Designing a nanobody against a CBS domain-containing protein

The target is a CBS domain-containing protein from Pseudomonadota, and the sequence shown may be one domain of it.

Target sequence: MLRSMLVKDYMIGDQLAFTPATNLLKAVHKLLEHRLSGAPVVDENARLIGFLSEKDCLKAALDASYFRSEEGLVRDFMSTDVVAVSTDATLIDAIQIFVSSSFSRLPVVEGARLVGQISRHDILKGLERLR

Starting nanobody: QVQLVETGGGLVQAGGSLRLSCAASGNFIELFTMGWYRQAPGKQRELVAAISLIGRPNYADSVQGRFTISRDNAKNAVYLQMNSLTPEDTAVYFCNAELPGSLLWSGERDYWGQGTQVTVSS

Predicted structure:
């Protein structure tokens, strides 16, 4: 039963994402507003190219030139070292990743296109409904 | 970017033991399937042992029962305990990290160490 379940069937398709040109302070505001520890960064074709975390934003706060100028952009501080899971991945694949790592959520991609996210919460909620 | 460094190789007499270590550095090491491969002169590189991200090992038939693979994600390290060695185990041993097909990552899907020589004398 779990072996036939796919990430795309449990993912959430609507999520906060930034562009590289997004103003960093506006991005910080959005993270706080949505109570998120980070969000993916996409290009003009919705391709996943980075991730901006609260940690990245805190590192930027130590850089007085960007903080004082208010000119910092997401691309100046985002991580380009991004992990995502495929829409065609099994739910078991996602569970194994979450139990083996500190990730609470992962971007979901179709090819390179960001199409959603999947979290430990989404999986548990879906499994509870199968009872 | 992932880098892998093997240690623990050397010369040992038949029937002896060695423990190989692989130190991994880089991001997301815990997500990789880690493994040991070996290559004897004039032969193709062959799998010796692999261990999945959840810690499930698998072994080549020729080493089953004699070798034990383990991983320590807190140290980003992988180990191969090699017991009851025979001259047929003589080879260069390589550490490998392979990204599961379910994942997309900006780095490479496969990484290899430089290798460490294991020589078993009769």

Numbering is sequential along each chain and follows no antibody scheme. The site spans a target strand (V83 to S86), the loop before it (T80 to V82) and a neighbouring helix (D93 to S100). The binder's CDR3 runs along the strand, CDR2 meets the helix, and CDR1 lies near target D81 and V83.

All structures and binding outcomes here are computed, and none has been measured. Each step mutates the best design so far, called the reference, beginning with the starting nanobody.

Problem 1. Binder L104, in CDR3, touches target V109 and forms a backbone hydrogen bond with target A84. In which direction does L104F push predicted binding?

Solution. Upward, and L104F enters the reference. Phenylalanine keeps both interactions and adds packing against target L48, A84 and A112, probably filling a hydrophobic patch that leucine only partly covers. Nearby, binder S106 gains a hydrogen bond to the target V82 backbone, while binder L103 leaves target V85.

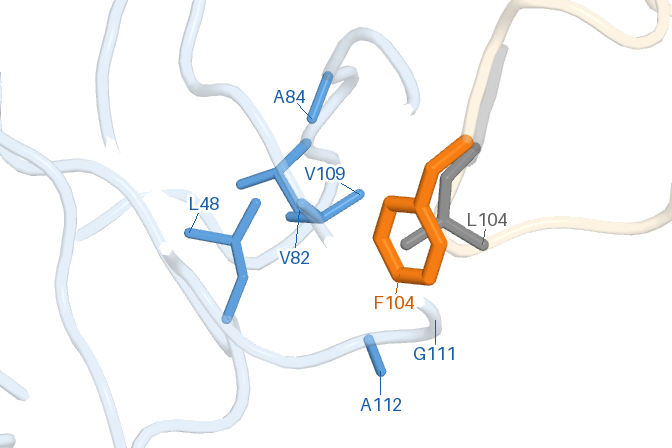
L104F near target L48, A84, V109 and A112, with the old side chain gray, the new one orange and target residues blue. Only one of the repeated predictions is pictured each time, with dashes for its possible hydrogen bonds; some don't hold up in repeat predictions, and the text doesn't count them.

Problem 2. Binder I54, in CDR2, rests against Q96 on the target helix. Does binding rise after I54N?

Solution. No, it is predicted to fall, so I54 stays. Asparagine only grazes target Q96 and S100, and binder W105 loses its hydrogen bond to target D81 and its contact with V83. A small polar group seems a poor substitute for isoleucine's packing.

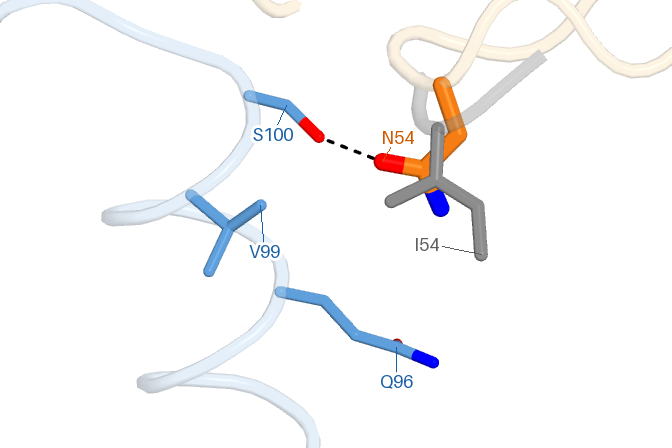
I54N beside target Q96, V99 and S100.

Problem 3. Binder L103, in CDR3, lies against I97 on the target helix. Does L103R favour or disfavour binding?

Solution. It strongly disfavours predicted binding and is dropped. The model cannot place this binder reliably, so there are no new contacts to interpret. One plausible explanation is that a long, charged side chain fits badly in the hydrophobic space between helix and strand.

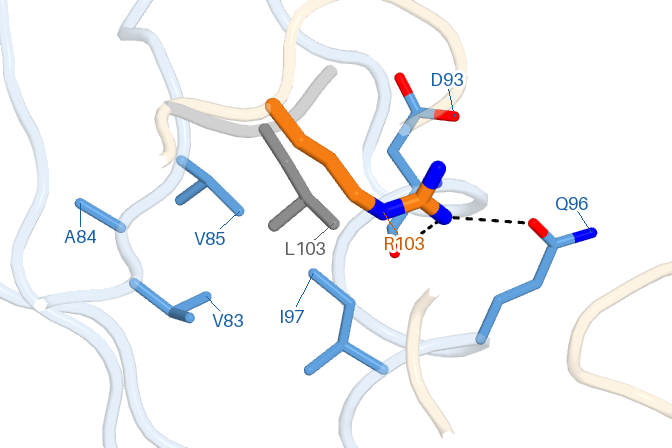
L103R with target V83, V85, D93 and I97.

Problem 4. Binder L53, in CDR2, touches target I97 and S100, and its backbone hydrogen-bonds to S100. Would L53F strengthen the grip on the target?

Solution. No, the modelled grip weakens, and L53 remains. The ring contacts target Q96, I97 and S100, but the hydrogen bond disappears, as do binder W105's bond to target D81 and its packing with V83. The extra bulk may shift how the nanobody sits.

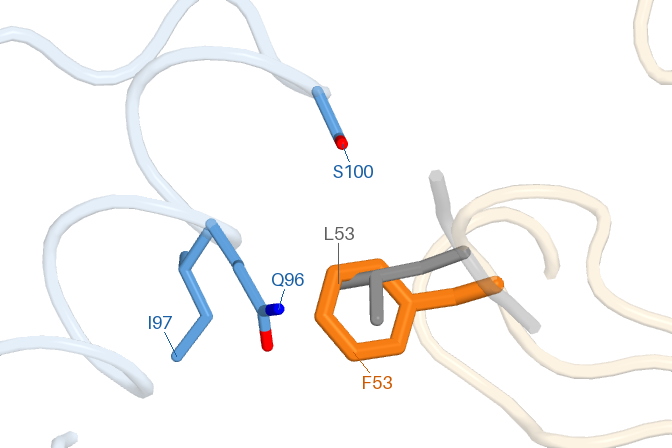
L53F beside target Q96, I97 and S100.

Problem 5. Binder S106, in CDR3, hydrogen-bonds to target D81 and to the backbone of target T80 and V82. Does S106T raise binding?

Solution. It does in the prediction, and S106T joins the reference. Threonine gives up the bond to D81, keeps those to T80 and V82, and adds packing against V82. Binder L103 regains target V85, and binder W105 also reaches V82. The added methyl group probably makes the fit snugger while the hydroxyl goes on bonding.

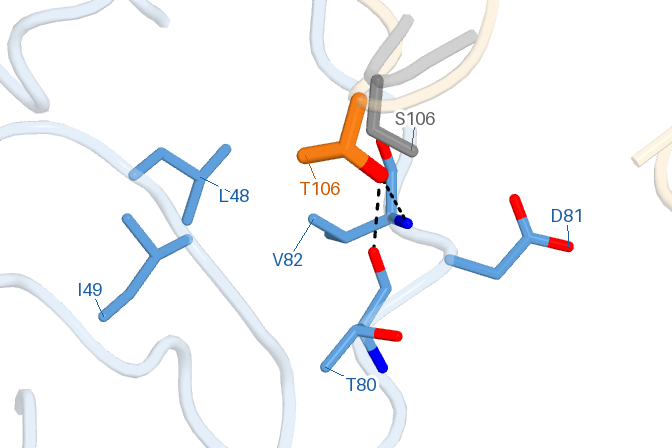
S106T with target I49, T80, D81 and V82.

Problem 6. Binder W105, in CDR3, hydrogen-bonds to target D81 and lies across D81, V82 and V83. Does W105R make a better, worse or equivalent binder?

Solution. A better binder, as computed, so W105R is carried forward. Arginine forms a salt bridge with target D81 and still touches V83. Binder E30 now meets target S101, while binder L31 leaves V83 and binder T106 loses its packing with V82. Pairing with the acidic D81 apparently outweighs the lost nonpolar contact.

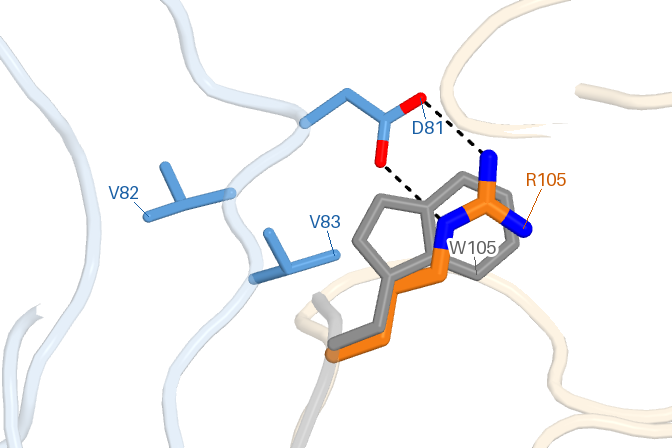
W105R beside target D81, V82 and V83.

Problem 7. Binder F28, in CDR1, nestles against target D81, V82, V83 and F103. Which way does F28L move binding?

Solution. Sharply downward in the prediction, so the reference keeps F28. Leucine holds target V83 and F103 but no longer reaches D81 or V82. Binder E30 also loses target S101, and binder R105 loses V83. The broad ring probably both covers this surface and supports neighbouring contacts.

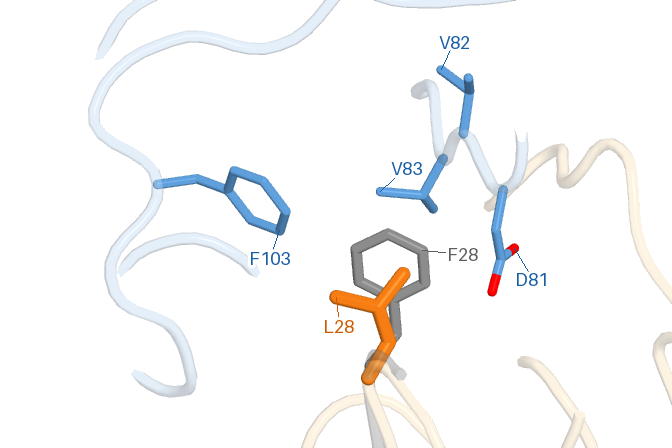
F28L with target D81, V82, V83 and F103.

Problem 8. Binder F104 covers target L48, A84, V109 and A112, and bonds to A84 through its backbone. Does binding rise after F104I?

Solution. No, predicted binding falls steeply, and F104 stays. Isoleucine keeps the backbone bond, but its packing shrinks to target V109. Binder R105 also leaves target V83, though binder L31 and L103 move onto it. A short side chain that branches near the backbone seems unable to span the patch.

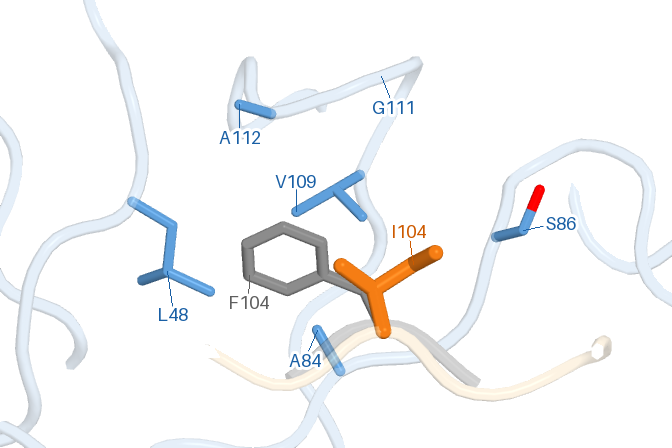
F104I near target L48, A84, V109 and A112.

Problem 9. Binder F104 again starts against target L48, A84, V109 and A112. Does F104W favour or disfavour binding?

Solution. It does neither in the model, so the reference is unchanged. Tryptophan retains target L48, V109 and A112 and the backbone bond to A84. It loses packing with A84 and adds a hydrogen bond to the target G111 backbone. The patch appears to accept either aromatic ring, with no net benefit from the new bond.

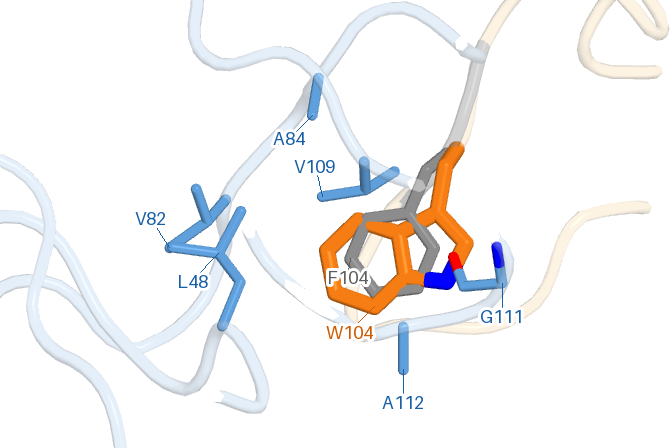
F104W near target L48, V109, G111 and A112.

Problem 10. Binder I54 has target Q96 as its packing partner. Would I54L tighten the nanobody's hold?

Solution. No, the predicted hold loosens, and the mutation is set aside. Leucine still touches Q96 and nothing changes elsewhere, so the contacts do not explain the loss. Shape may matter, since isoleucine branches at the beta carbon, next to the backbone, and leucine branches further out.

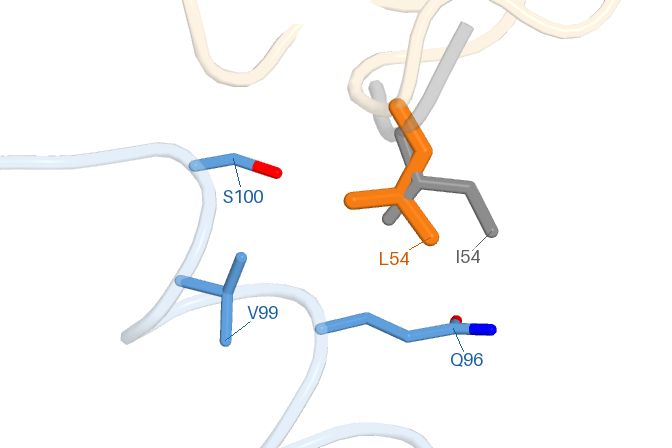
I54L beside target Q96, V99 and S100.

Problem 11. Binder L53 sits against target I97 and S100, with a backbone hydrogen bond to S100. Does L53S raise binding?

Solution. It doesn't; it lowers computed binding, and L53 is retained. Serine only brushes target S100, losing both I97 and the hydrogen bond. It is probably too small and polar to cover this part of the helix.

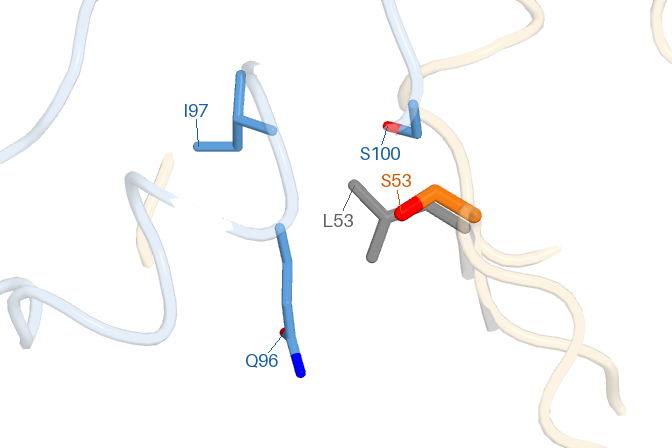
L53S beside target Q96, I97 and S100.

Problem 12. Binder I54 leans on target Q96. Is the I54V binder better, worse or equivalent?

Solution. Equivalent, by prediction, and the reference keeps I54. Valine maintains the contact with Q96. It shares isoleucine's beta branch, which leucine and asparagine lack, suggesting that compact, branched packing matters more than length here.

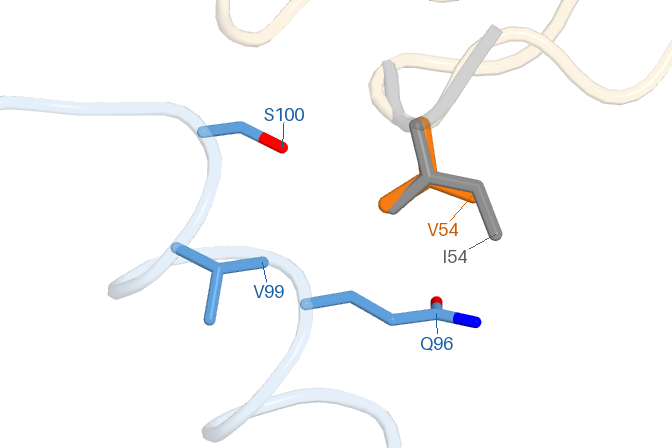
I54V beside target Q96, V99 and S100.

Problem 13. Binder I54 meets target Q96 through packing alone. In which direction does I54Q push binding?

Solution. Downward in the model, so I54 stays. Glutamine touches target Q96 and hydrogen-bonds to it, and binder L31 gains target V83 and F103. However, neighbouring binder L53 loses its backbone bond to target S100. A flexible side chain without the beta branch may hold CDR2 less well against the helix.

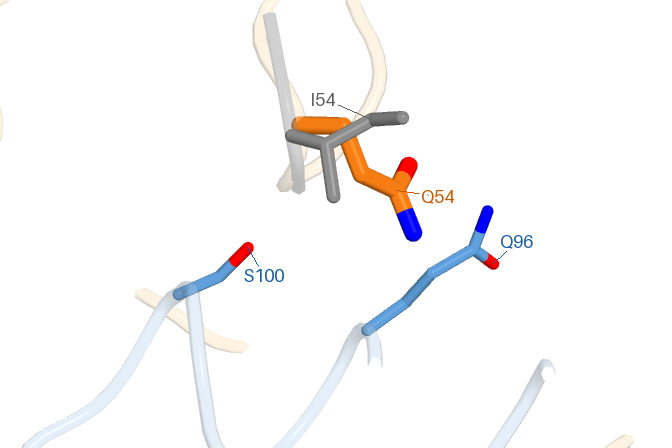
I54Q beside target Q96 and S100.

Problem 14. Binder S102, in CDR3, touches target D93 and pairs backbone to backbone with target S86. Does binding rise after S102A?

Solution. No, predicted binding stays flat, and S102 is kept. Alanine makes the same contacts. The serine hydroxyl seems dispensable, which fits a hydrogen bond supplied by the main chain.

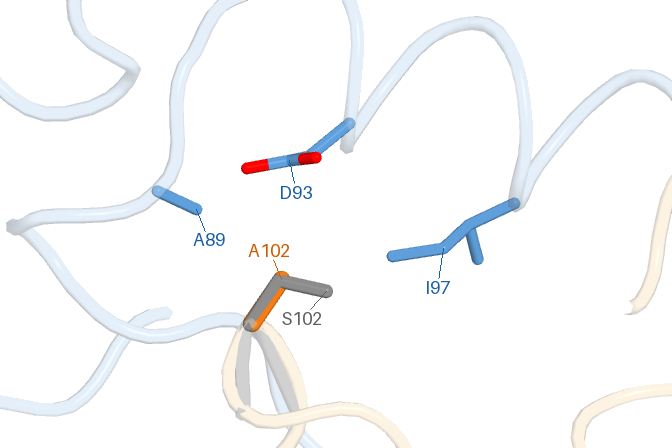
S102A with target A89, D93 and I97.

Problem 15. Binder F104 spans target L48, A84, V109 and A112. Does F104M favour or disfavour binding?

Solution. It disfavours modelled binding and is not adopted. Methionine reaches target L48 and V109 and keeps the backbone bond to A84, but loses packing with A84 and A112. Binder R105 again leaves target V83 as binder L31 and L103 gain it. A thin, flexible chain probably covers the patch less fully than a ring, and only the aromatic residues tried here reach A112.

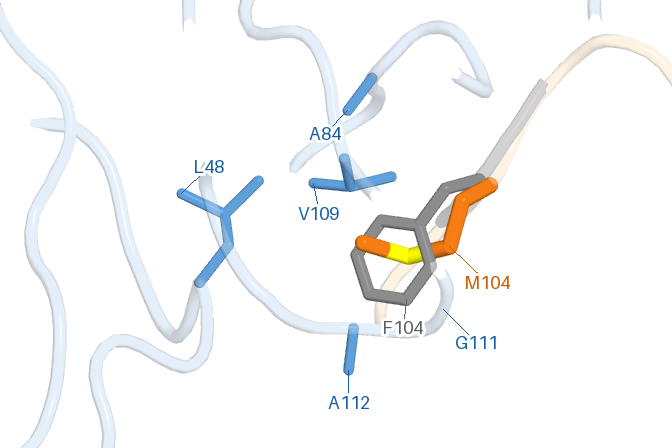
F104M near target L48, A84, V109 and A112.

Problem 16. Binder R105 forms a salt bridge with target D81 and touches target V83. Would R105D strengthen the grip?

Solution. No, the predicted grip weakens greatly, so R105 remains. The salt bridge is gone, and aspartate makes only glancing contact with target V82 and V83. Extra packing by binder L31, L103 and T106 does not compensate. A negative charge near target D81 is probably repelled, which supports the charge-pairing explanation for arginine.

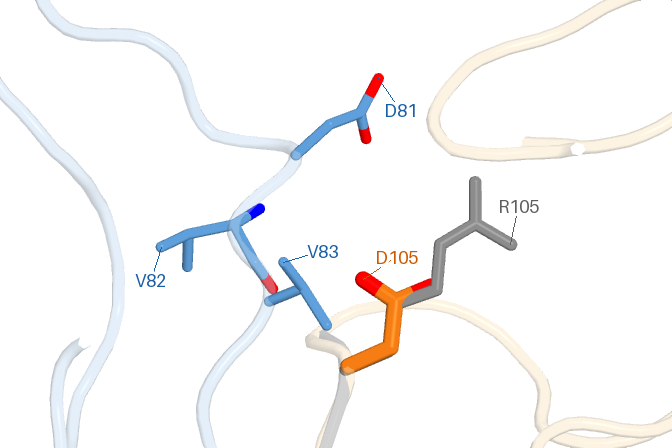
R105D beside target D81, V82 and V83.

Problem 17. Binder L53 contacts target I97 and S100, bonding to the latter through its backbone. Does L53Q raise binding?

Solution. It doesn't; predicted binding drops, and L53 stays. Glutamine touches target S100 but loses I97 and the hydrogen bond. Every replacement tried here loses that bond, suggesting that leucine's size and nonpolar character together seat the loop against the helix.

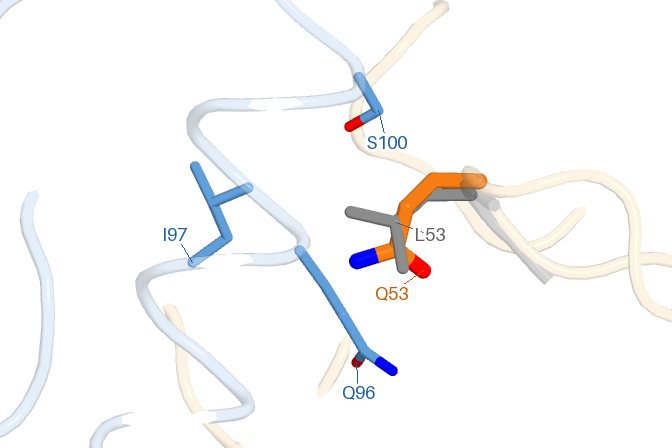
L53Q beside target Q96, I97 and S100.

The best design overall carries L104F/W105R/S106T, all in CDR3. It is predicted to bind far better than the starting nanobody, and its interface is modelled with confidence.

Final sequence: QVQLVETGGGLVQAGGSLRLSCAASGNFIELFTMGWYRQAPGKQRELVAAISLIGRPNYADSVQGRFTISRDNAKNAVYLQMNSLTPEDTAVYFCNAELPGSLFRTGERDYWGQGTQVTVSS

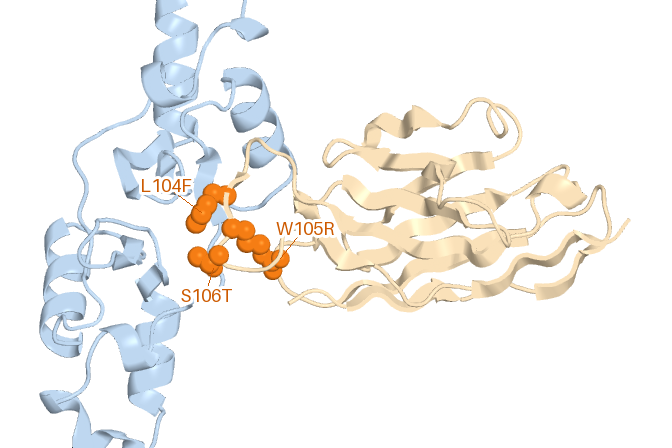
The whole final complex, with the target pale blue, the binder pale orange and the side chains that differ from the start as orange spheres.

For this target, the predictions favour a CDR3 that hydrogen-bonds to the backbone of V82, A84 and S86, with side chains matched to the surfaces alongside. Binder position 104 wants an aromatic ring, phenylalanine or tryptophan, over target L48, V109 and A112. Position 105 does best with arginine facing target D81. Position 106 prefers threonine to serine, bonding to target T80 and V82 and, in the final model, touching I49. Leucine suits position 103, against target V85 and I97, while position 102 accepts serine or alanine.

In the other loops, the predictions favour phenylalanine at binder 28 over target D81 to V83 and F103, leucine at 53 against target I97 and S100, and beta-branched isoleucine or valine at 54 against target Q96.

The largest predicted losses come from arginine at binder 103, aspartate at 105, leucine at 28 and isoleucine at 104. The predictions also argue against leucine or methionine at 104, polar residues at 53 or 54, phenylalanine at 53 and leucine at 54. An added hydrogen bond is not enough by itself, as tryptophan at 104 and glutamine at 54 each gain one without improving predicted binding.